The target is an ACB domain-containing protein.

Target sequence: MSTELEKKFNLAVKYVQEGMAKDQYANSNKELTDDDRLLFYAFFKQATEGDVKGSQPYAIQFVARAKWDAWNKVKGMSKEDAMQQYVDLLTQMAPEWYSYEGLNKYK

Starting minibinder sequence: SEEYRRFFRDERELNANEERVERILARMPEEVRRALRAMARARTVEELDRALERVMREAREHMTDPEDLRLALIYARLSRRILLRRFRQ

Backbone model:
């Protein structure tokens, strides 16, 4: 697993969690769709925990089920590939995210 | 948008209370559970919104713990947003 990819992935996660709503200089006018958010979640889980765990949640557990289903769709993807997909998705959404000054404390 | 910011707040709230939300879903009054099942079966946005209103009404009527009620209402609101994905084109 590439140390540089892992570092970039960790920064990307911080940006999505903390910076995306605050960053006025990247493509911050674009609001994430719910499908985008689930895709970020799925790549994050695959990258950090590997293949989906447990069974599909009950039908009325709507939020947990949507998350589980998204993670299940990327089952089999390597942790390195999941990190790359996460970073690539963020770069497509916010091309200048890496330059956001709020990330400097993590670099 | 205000709806976008509310969604983030609701998600954080449910994540911070994950165990309690699980207990609520496992132990909720049958009237609330039936309303959630109606949400699950909704075939139109209008049916979904009627089911959501039913969830909120039944929760207010039958849930006595104020924190459980608060979390149930948040859960119902977030669930509507998740379920709306069915009708996206």
């Amino acid at each position: 697993m590439s140390t540089e990819l892992e570092k970039k992935f960790n920064l990307a996660v911080k940006y999505v969690q903390e910076g995306m709503a605050k960053d006025q200089y990247a493509n911050s006018n674009k609001e994430l769709t719910d499908d985008d958010r689930l895709l970020f979640y799925a790549f994050f889980k695959q990258a950090t925990e590997g293949d989906v765990k447990g069974s599909q949640p009950y039908a009325i557990q709507f939020v947990a089920r949507a998350k589980w289903d998204a993670w299940n769709k990327v089952k089999g993807m390597s942790k390195e590939d999941a990190m790359q997909q996460y970073v690539d998705l963020l770069t497509q959404m916010a091309p200048e995210w890496y330059s956001y000054e709020g990330l400097n404390k993590y670099k | 948008s205000e709806e976008y910011r509310r969604f983030f707040r609701d998600e954080r709230e449910l994540n911070a209370n994950e165990e309690r939300v699980e207990r609520i879903l496992a132990r909720m009054p049958e009237e609330v559970r039936r309303a959630l099942r109606a949400m699950a079966r909704a075939r139109t946005v209008e049916e979904l919104d009627r089911a959501l209103e039913r969830v909120m009404r039944e929760a207010r009527e039958h849930m006595t713990d104020p924190e459980d009620l608060r979390l149930a209402l948040i859960y119902a609101r977030l669930s509507r947003r998740i379920l709306l994905r069915r009708f996206r084109q």

Every structure and effect described here is a computed prediction, not a measurement.

## Round 1

Is p.Arg85His predicted to make a better, worse or equivalent binder?

Worse. Arg85, on binder helix 4, forms a salt bridge with target Asp35 and lies against Asp34 and Leu38. Histidine, shorter and mostly uncharged, probably cannot keep that bridge, though the variant cannot be placed reliably on the target.

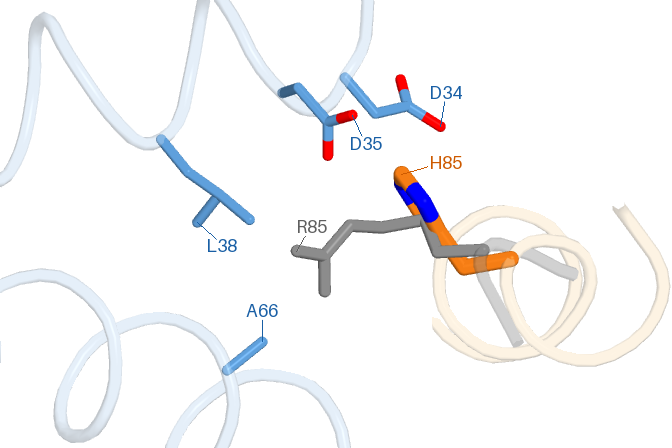
The p.Arg85His site, with the old side chain gray, the new one orange, and target Asp34, Asp35, Leu38 and Ala66 blue. The close-ups each come from a single predicted structure, whose polar contacts are dashed; the text goes by what most predictions agree on, which may be fewer bonds.

## Round 2

Is the modelled binding of p.Tyr4Val+p.Leu36Phe better than, worse than or the same as that of the running best?

Worse. Tyr4, on binder helix 1, rests against target Glu31 and Leu32 and hydrogen-bonds to the Leu32 backbone. Leu36, on helix 2, meets target Ile60. Valine may be too short or phenylalanine too bulky, but the new contacts are uncertain and neither substitution is isolated.

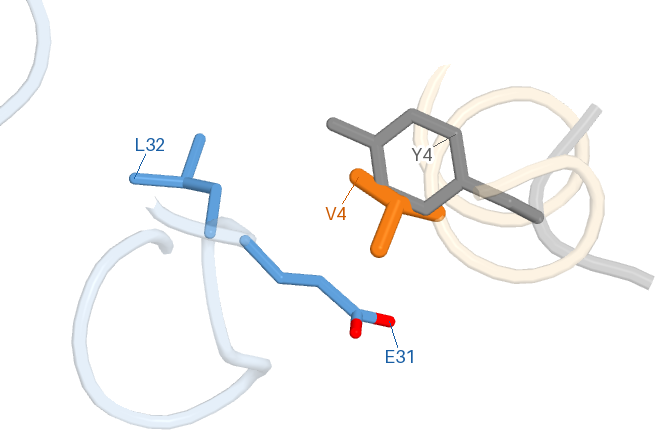
p.Tyr4Val beside target Glu31 and Leu32.

## Round 3

Is p.Arg81Phe expected to bind more strongly than the running best?

No, more weakly. Arg81, on binder helix 4, lies against target Asp34 and pairs with its charge. No dependable pose emerges with phenylalanine, plausibly because a nonpolar ring cannot replace a salt bridge.

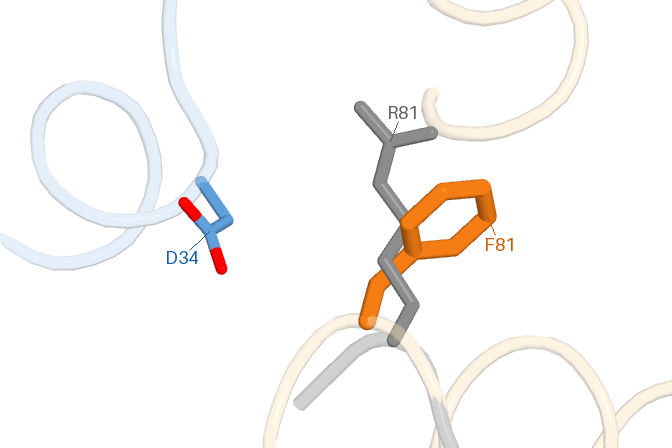
p.Arg81Phe beside target Asp34.

## Round 4

Does p.Arg33Trp give a better, worse or equivalent predicted binder?

Worse. Arg33, on binder helix 2, only grazes target Ile60, and the variant's placement is unsure. The contacts do not explain the loss.

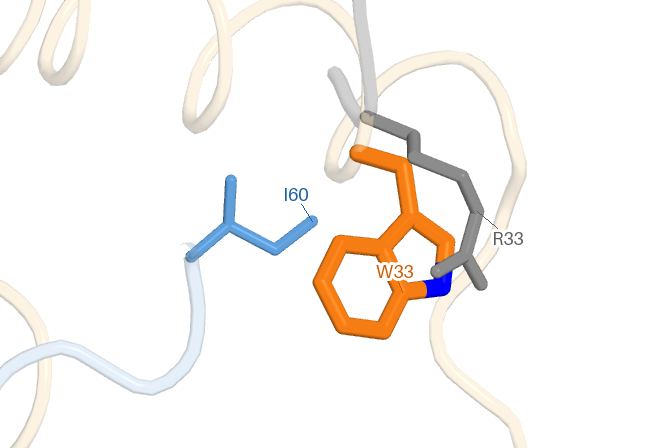
p.Arg33Trp beside target Ile60.

## Round 5

Is computed binding better, worse or the same with p.Phe8Tyr+p.Arg81Tyr?

Worse. Phe8, on binder helix 1, leans on target Arg37, and tyrosine adds a hydroxyl there. The new contacts are unresolved. Losing the bridge from binder Arg81 to target Asp34 would fit round 3, but either substitution could contribute.

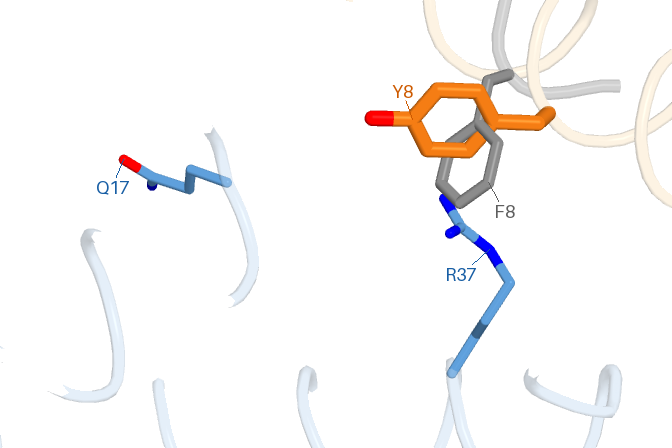
p.Phe8Tyr with target Gln17 and Arg37.

## Round 6

Is p.Phe8Ser+p.Ser79Arg a stronger predicted binder than the running best?

No, far weaker. The binder loses its ring against target Arg37, while small Ser79, on helix 4 against target Phe62, becomes long and charged. Lost packing and crowding are both plausible, with no trustworthy pose to decide between them.

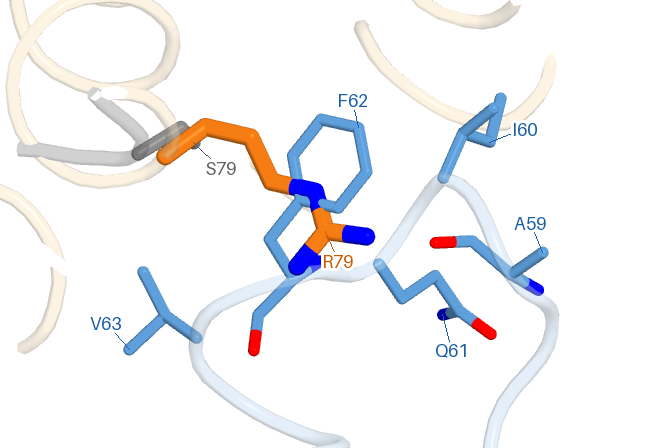
p.Ser79Arg laid onto the earlier design's pose, with target Ala59 through Val63.

## Round 7

Is p.Ser79Leu modelled as a better, worse or equivalent binder?

Far worse. Binder position 79 now changes alone, and the variant finds no convincing fit. Variants with a larger residue here fare badly whether it is charged or hydrophobic, suggesting little room beside target Phe62.

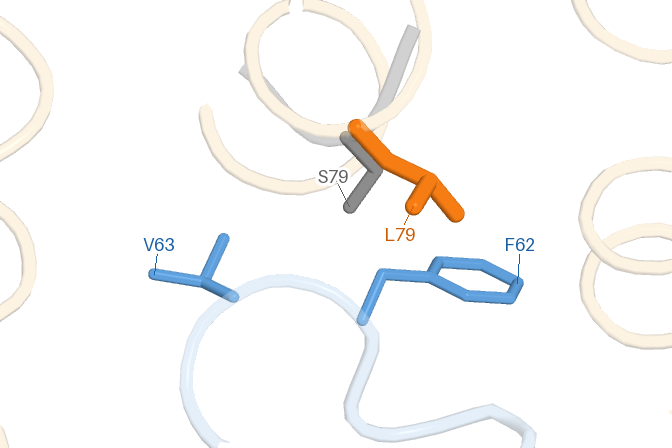
p.Ser79Leu laid onto the earlier design's pose, with target Phe62 and Val63.

## Round 8

Does p.Tyr4Phe+p.Asp10Glu leave predicted binding better, worse or the same?

About the same, so the pair is not kept. Binder Phe4 lies against target Glu31 and Arg37, giving up tyrosine's packing and hydrogen bond with Leu32. Binder Ser1 also loses its hydrogen bonds to target Glu31, and position 10 makes no lasting contact either way. Those bonds appear dispensable.

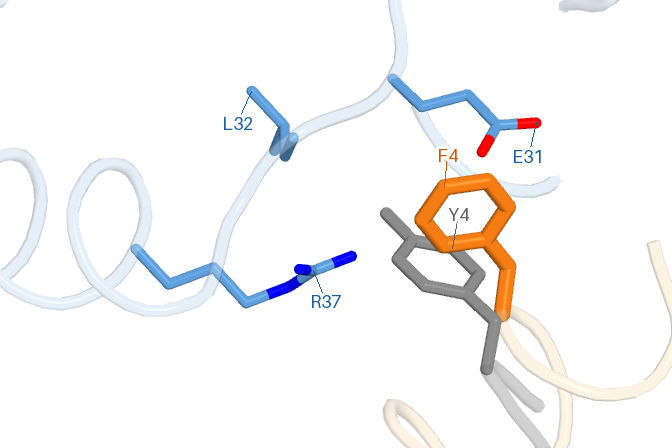
p.Tyr4Phe with target Glu31, Leu32 and Arg37.

## Round 9

Is p.Ala40Thr+p.Ile82Phe expected to strengthen binding?

No, to weaken it. Ala40, on binder helix 2, sits against target Phe62, while Ile82, on helix 4, brushes target Phe62, Val63 and Ala66. A branched threonine or a rigid ring might disturb this fit, but the variant's pose is uncertain and the effects cannot be separated.

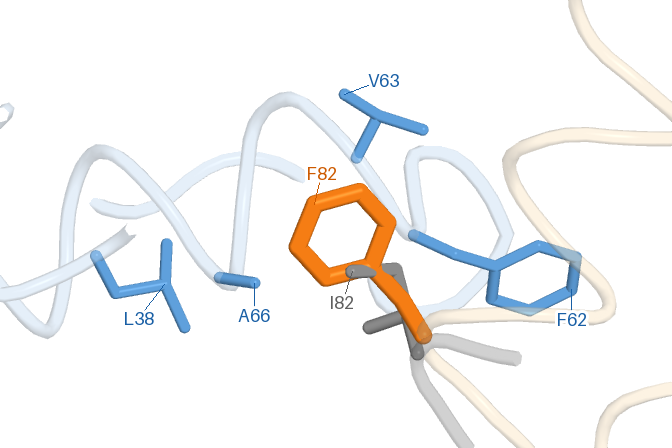
p.Ile82Phe with target Leu38, Phe62, Val63 and Ala66.

## Round 10

Is p.Arg81Asn+p.Arg85Phe a better, worse or equivalent binder in the prediction?

Far worse. The binder loses the charges that pair with target Asp34 and Asp35, and cannot be placed with confidence. Replacing either arginine alone is already unfavorable, so the losses probably compound.

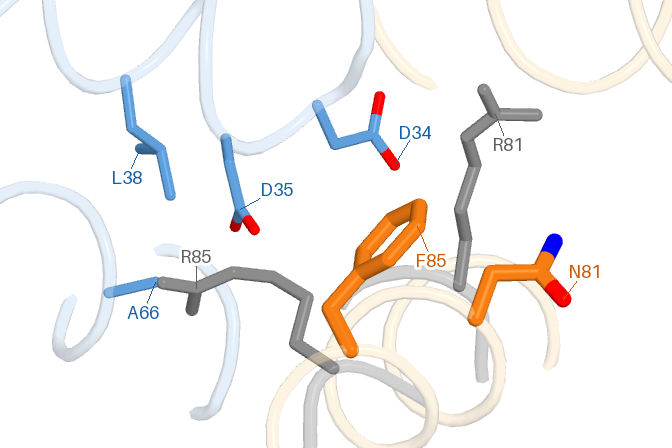
p.Arg81Asn+p.Arg85Phe with target Asp34, Asp35, Leu38 and Ala66.

## Round 11

Is modelled binding better, worse or the same with p.Arg33Tyr+p.Arg85Tyr?

Far worse. Tyrosine cannot reproduce the salt bridge from binder Arg85 to target Asp35, and the binder arginine skimming target Ile60 goes too. The new contacts are unknown, but rounds 1 and 4 suggest both positions could contribute.

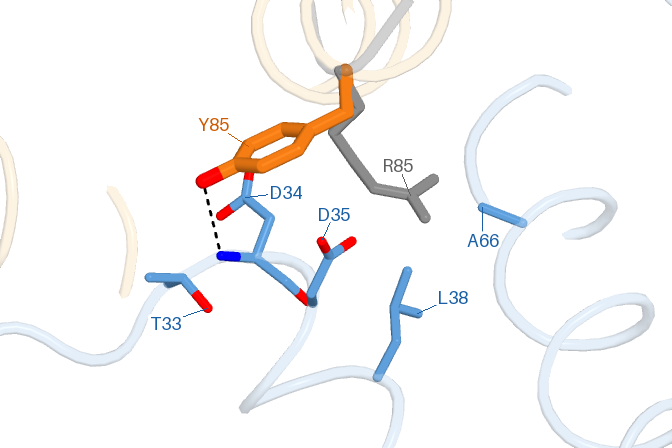
p.Arg85Tyr with target Thr33, Asp34, Asp35, Leu38 and Ala66.

## Round 12

Is p.Arg88Tyr predicted to bind more strongly than the running best?

No, more weakly. Arg88, in the binder's terminal loop, also bridges to target Asp35. The variant has no settled pose, and the missing positive charge is a likely cause.

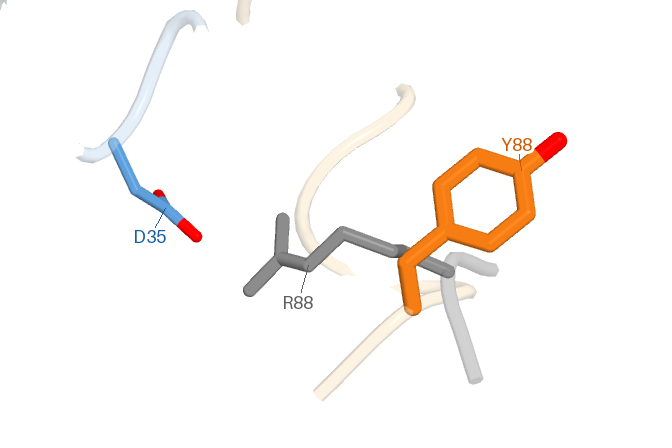
p.Arg88Tyr beside target Asp35.

## Round 13

Does p.Phe8Val+p.Arg37Met make a better, worse or equivalent modelled binder?

Roughly equivalent, so the starting design remains the running best. Binder Val8 hardly reaches target Arg37, where phenylalanine rests. The binder's own Arg37, on helix 2, only grazes target Ile60, whereas methionine settles against it. A loss and a gain may cancel, or both may matter little.

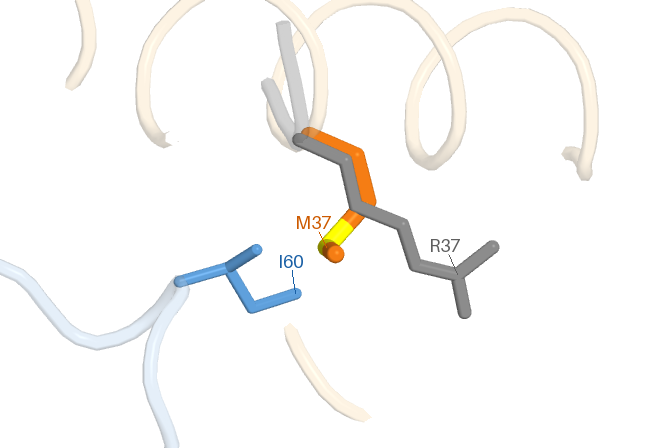
p.Arg37Met beside target Ile60.

## Round 14

Is predicted binding better, worse or the same with p.Glu11Trp?

Far better, and this becomes the running best. Glu11, on binder helix 1, forms a salt bridge with target Arg37. Tryptophan instead lies against target Arg37, Leu38 and Val63 and hydrogen-bonds to Asp34. Its broad ring and NH donor seem to suit a hydrophobic patch edged by an acid.

Elsewhere, binder Phe8 and Ile82 gain packing with target Ala21 and Val63 respectively, while binder Arg85 stops resting on target Asp34 and Leu38.

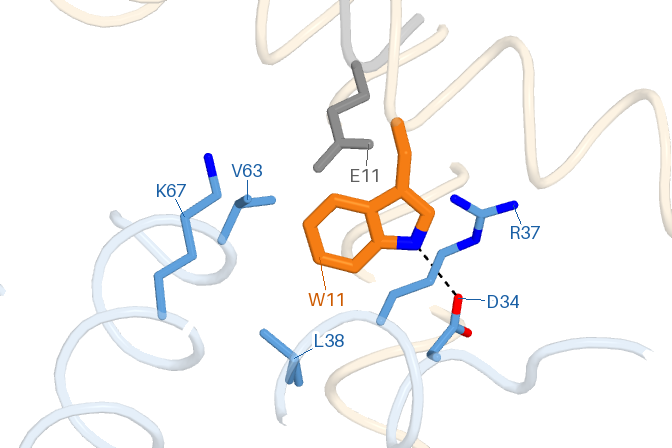
p.Glu11Trp with target Asp34, Arg37, Leu38, Val63 and Lys67.

## Round 15

Does p.Arg37Lys strengthen computed binding?

No, it is about equivalent and is not kept. Either side chain at binder position 37 is positive and just brushes target Ile60, so little seems to change.

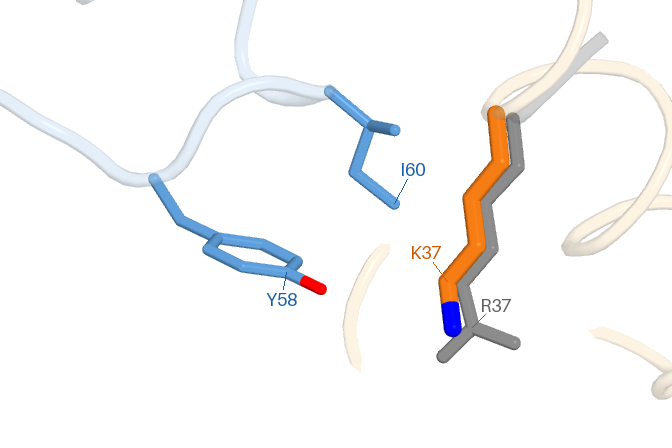
p.Arg37Lys with target Tyr58 and Ile60.

## Round 16

Is p.Phe7Ala expected to be a better, worse or equivalent binder?

Better, and it is carried forward. Phe7, on binder helix 1, touches target Arg37 in the starting design, but by now has no stable target contact, and neither does alanine.

The effect is probably indirect. Binder Trp11 gains packing with target Asp34, and binder Glu18 meets and hydrogen-bonds to target Tyr41. Meanwhile, binder Tyr75 loses its bond to the target Ile60 backbone and its packing with Phe62, and binder Leu78 eases off target Val63.

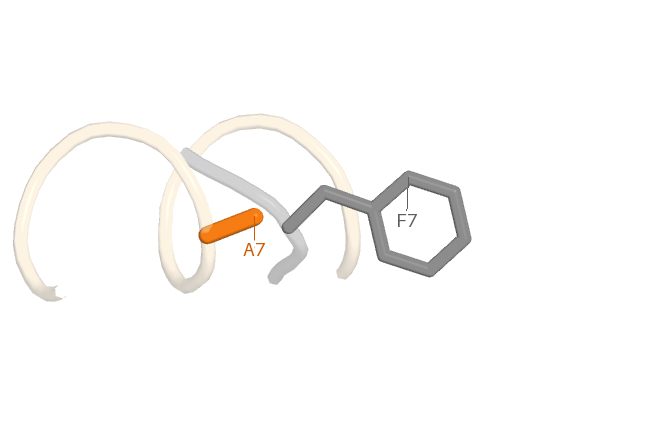
The p.Phe7Ala site, with no target residue close enough to draw.

## Round 17

With p.Leu52Val+p.Ile82Leu, is modelled binding better, worse or the same?

Better, and both join the running best. Binder Ile82 touches target Val63 and Ala66, whereas leucine touches Asp34 and Val63. Binder Tyr75 regains its lost contacts, though binder Trp11 loses packing with target Asp34 and Lys67, and binder Glu18 its bond to target Tyr41.

Leucine's shape may fit better. Position 52, on binder helix 3, makes no regular target contact either way, but could act through the fold, so neither substitution earns sole credit.

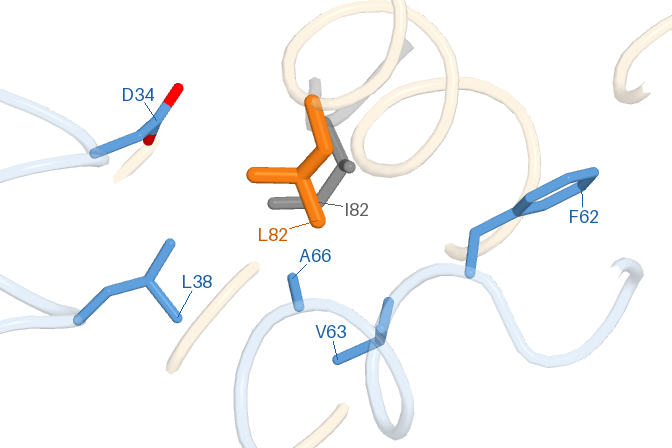
p.Ile82Leu with target Asp34, Leu38, Phe62, Val63 and Ala66.

## Round 18

Is p.Ala40Leu+p.Leu78Ile a stronger predicted binder than the running best?

No, about equivalent, so neither is kept. Binder Leu40 retains alanine's contact with target Phe62 and adds Ala59. On binder helix 4, Leu78 grazes target Asp34 and Val63, and isoleucine only Val63. Packing also shifts around binder Trp11, Arg81 and Leu82, with no evident net benefit.

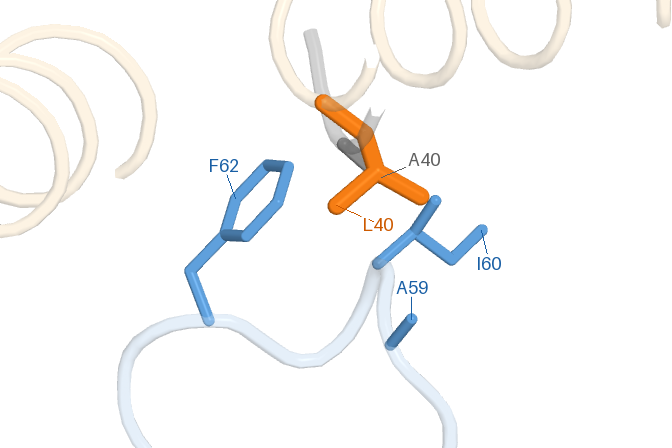
p.Ala40Leu with target Ala59, Ile60 and Phe62.

## Which design ranks highest?

The overall best carries p.Phe7Ala+p.Glu11Trp+p.Leu52Val+p.Ile82Leu and is predicted to bind far better than the start, with a confidently modelled interface.

Final sequence: SEEYRRAFRDWRELNANEERVERILARMPEEVRRALRAMARARTVEELDRAVERVMREAREHMTDPEDLRLALIYARLSRRLLLRRFRQ

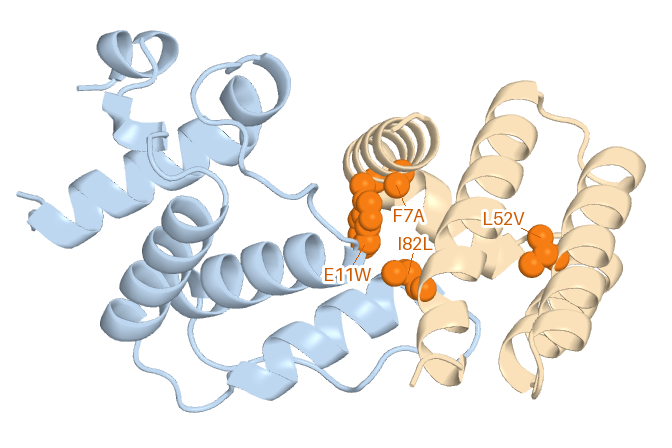
The final complex, with the target pale blue, the binder pale orange, and side chains that differ from the start as orange spheres.

## What does this target want from a binder?

The predictions favor tryptophan at binder position 11, covering target Arg37, Leu38 and Val63 while bonding to Asp34. They also favor arginines at binder positions 81, 85 and 88, facing the target's acidic Asp34 and Asp35.

Around target Ile60, Phe62 and Val63, the favored binder surface is largely hydrophobic: Leu36, Met39, Ala40, Tyr75, Leu82 and Leu83, with a small serine at 79 and Tyr75 bonding to the target backbone. Binder Asn15 and Glu18 offer polar partners to target Lys67, though neither is varied. At binder position 4 either tyrosine or phenylalanine seems to serve, and with Trp11 present, alanine is preferred to phenylalanine at 7.

The predictions argue against enlarging binder Ser79, putting tryptophan at 33, or trading the acid-facing arginines for uncharged side chains.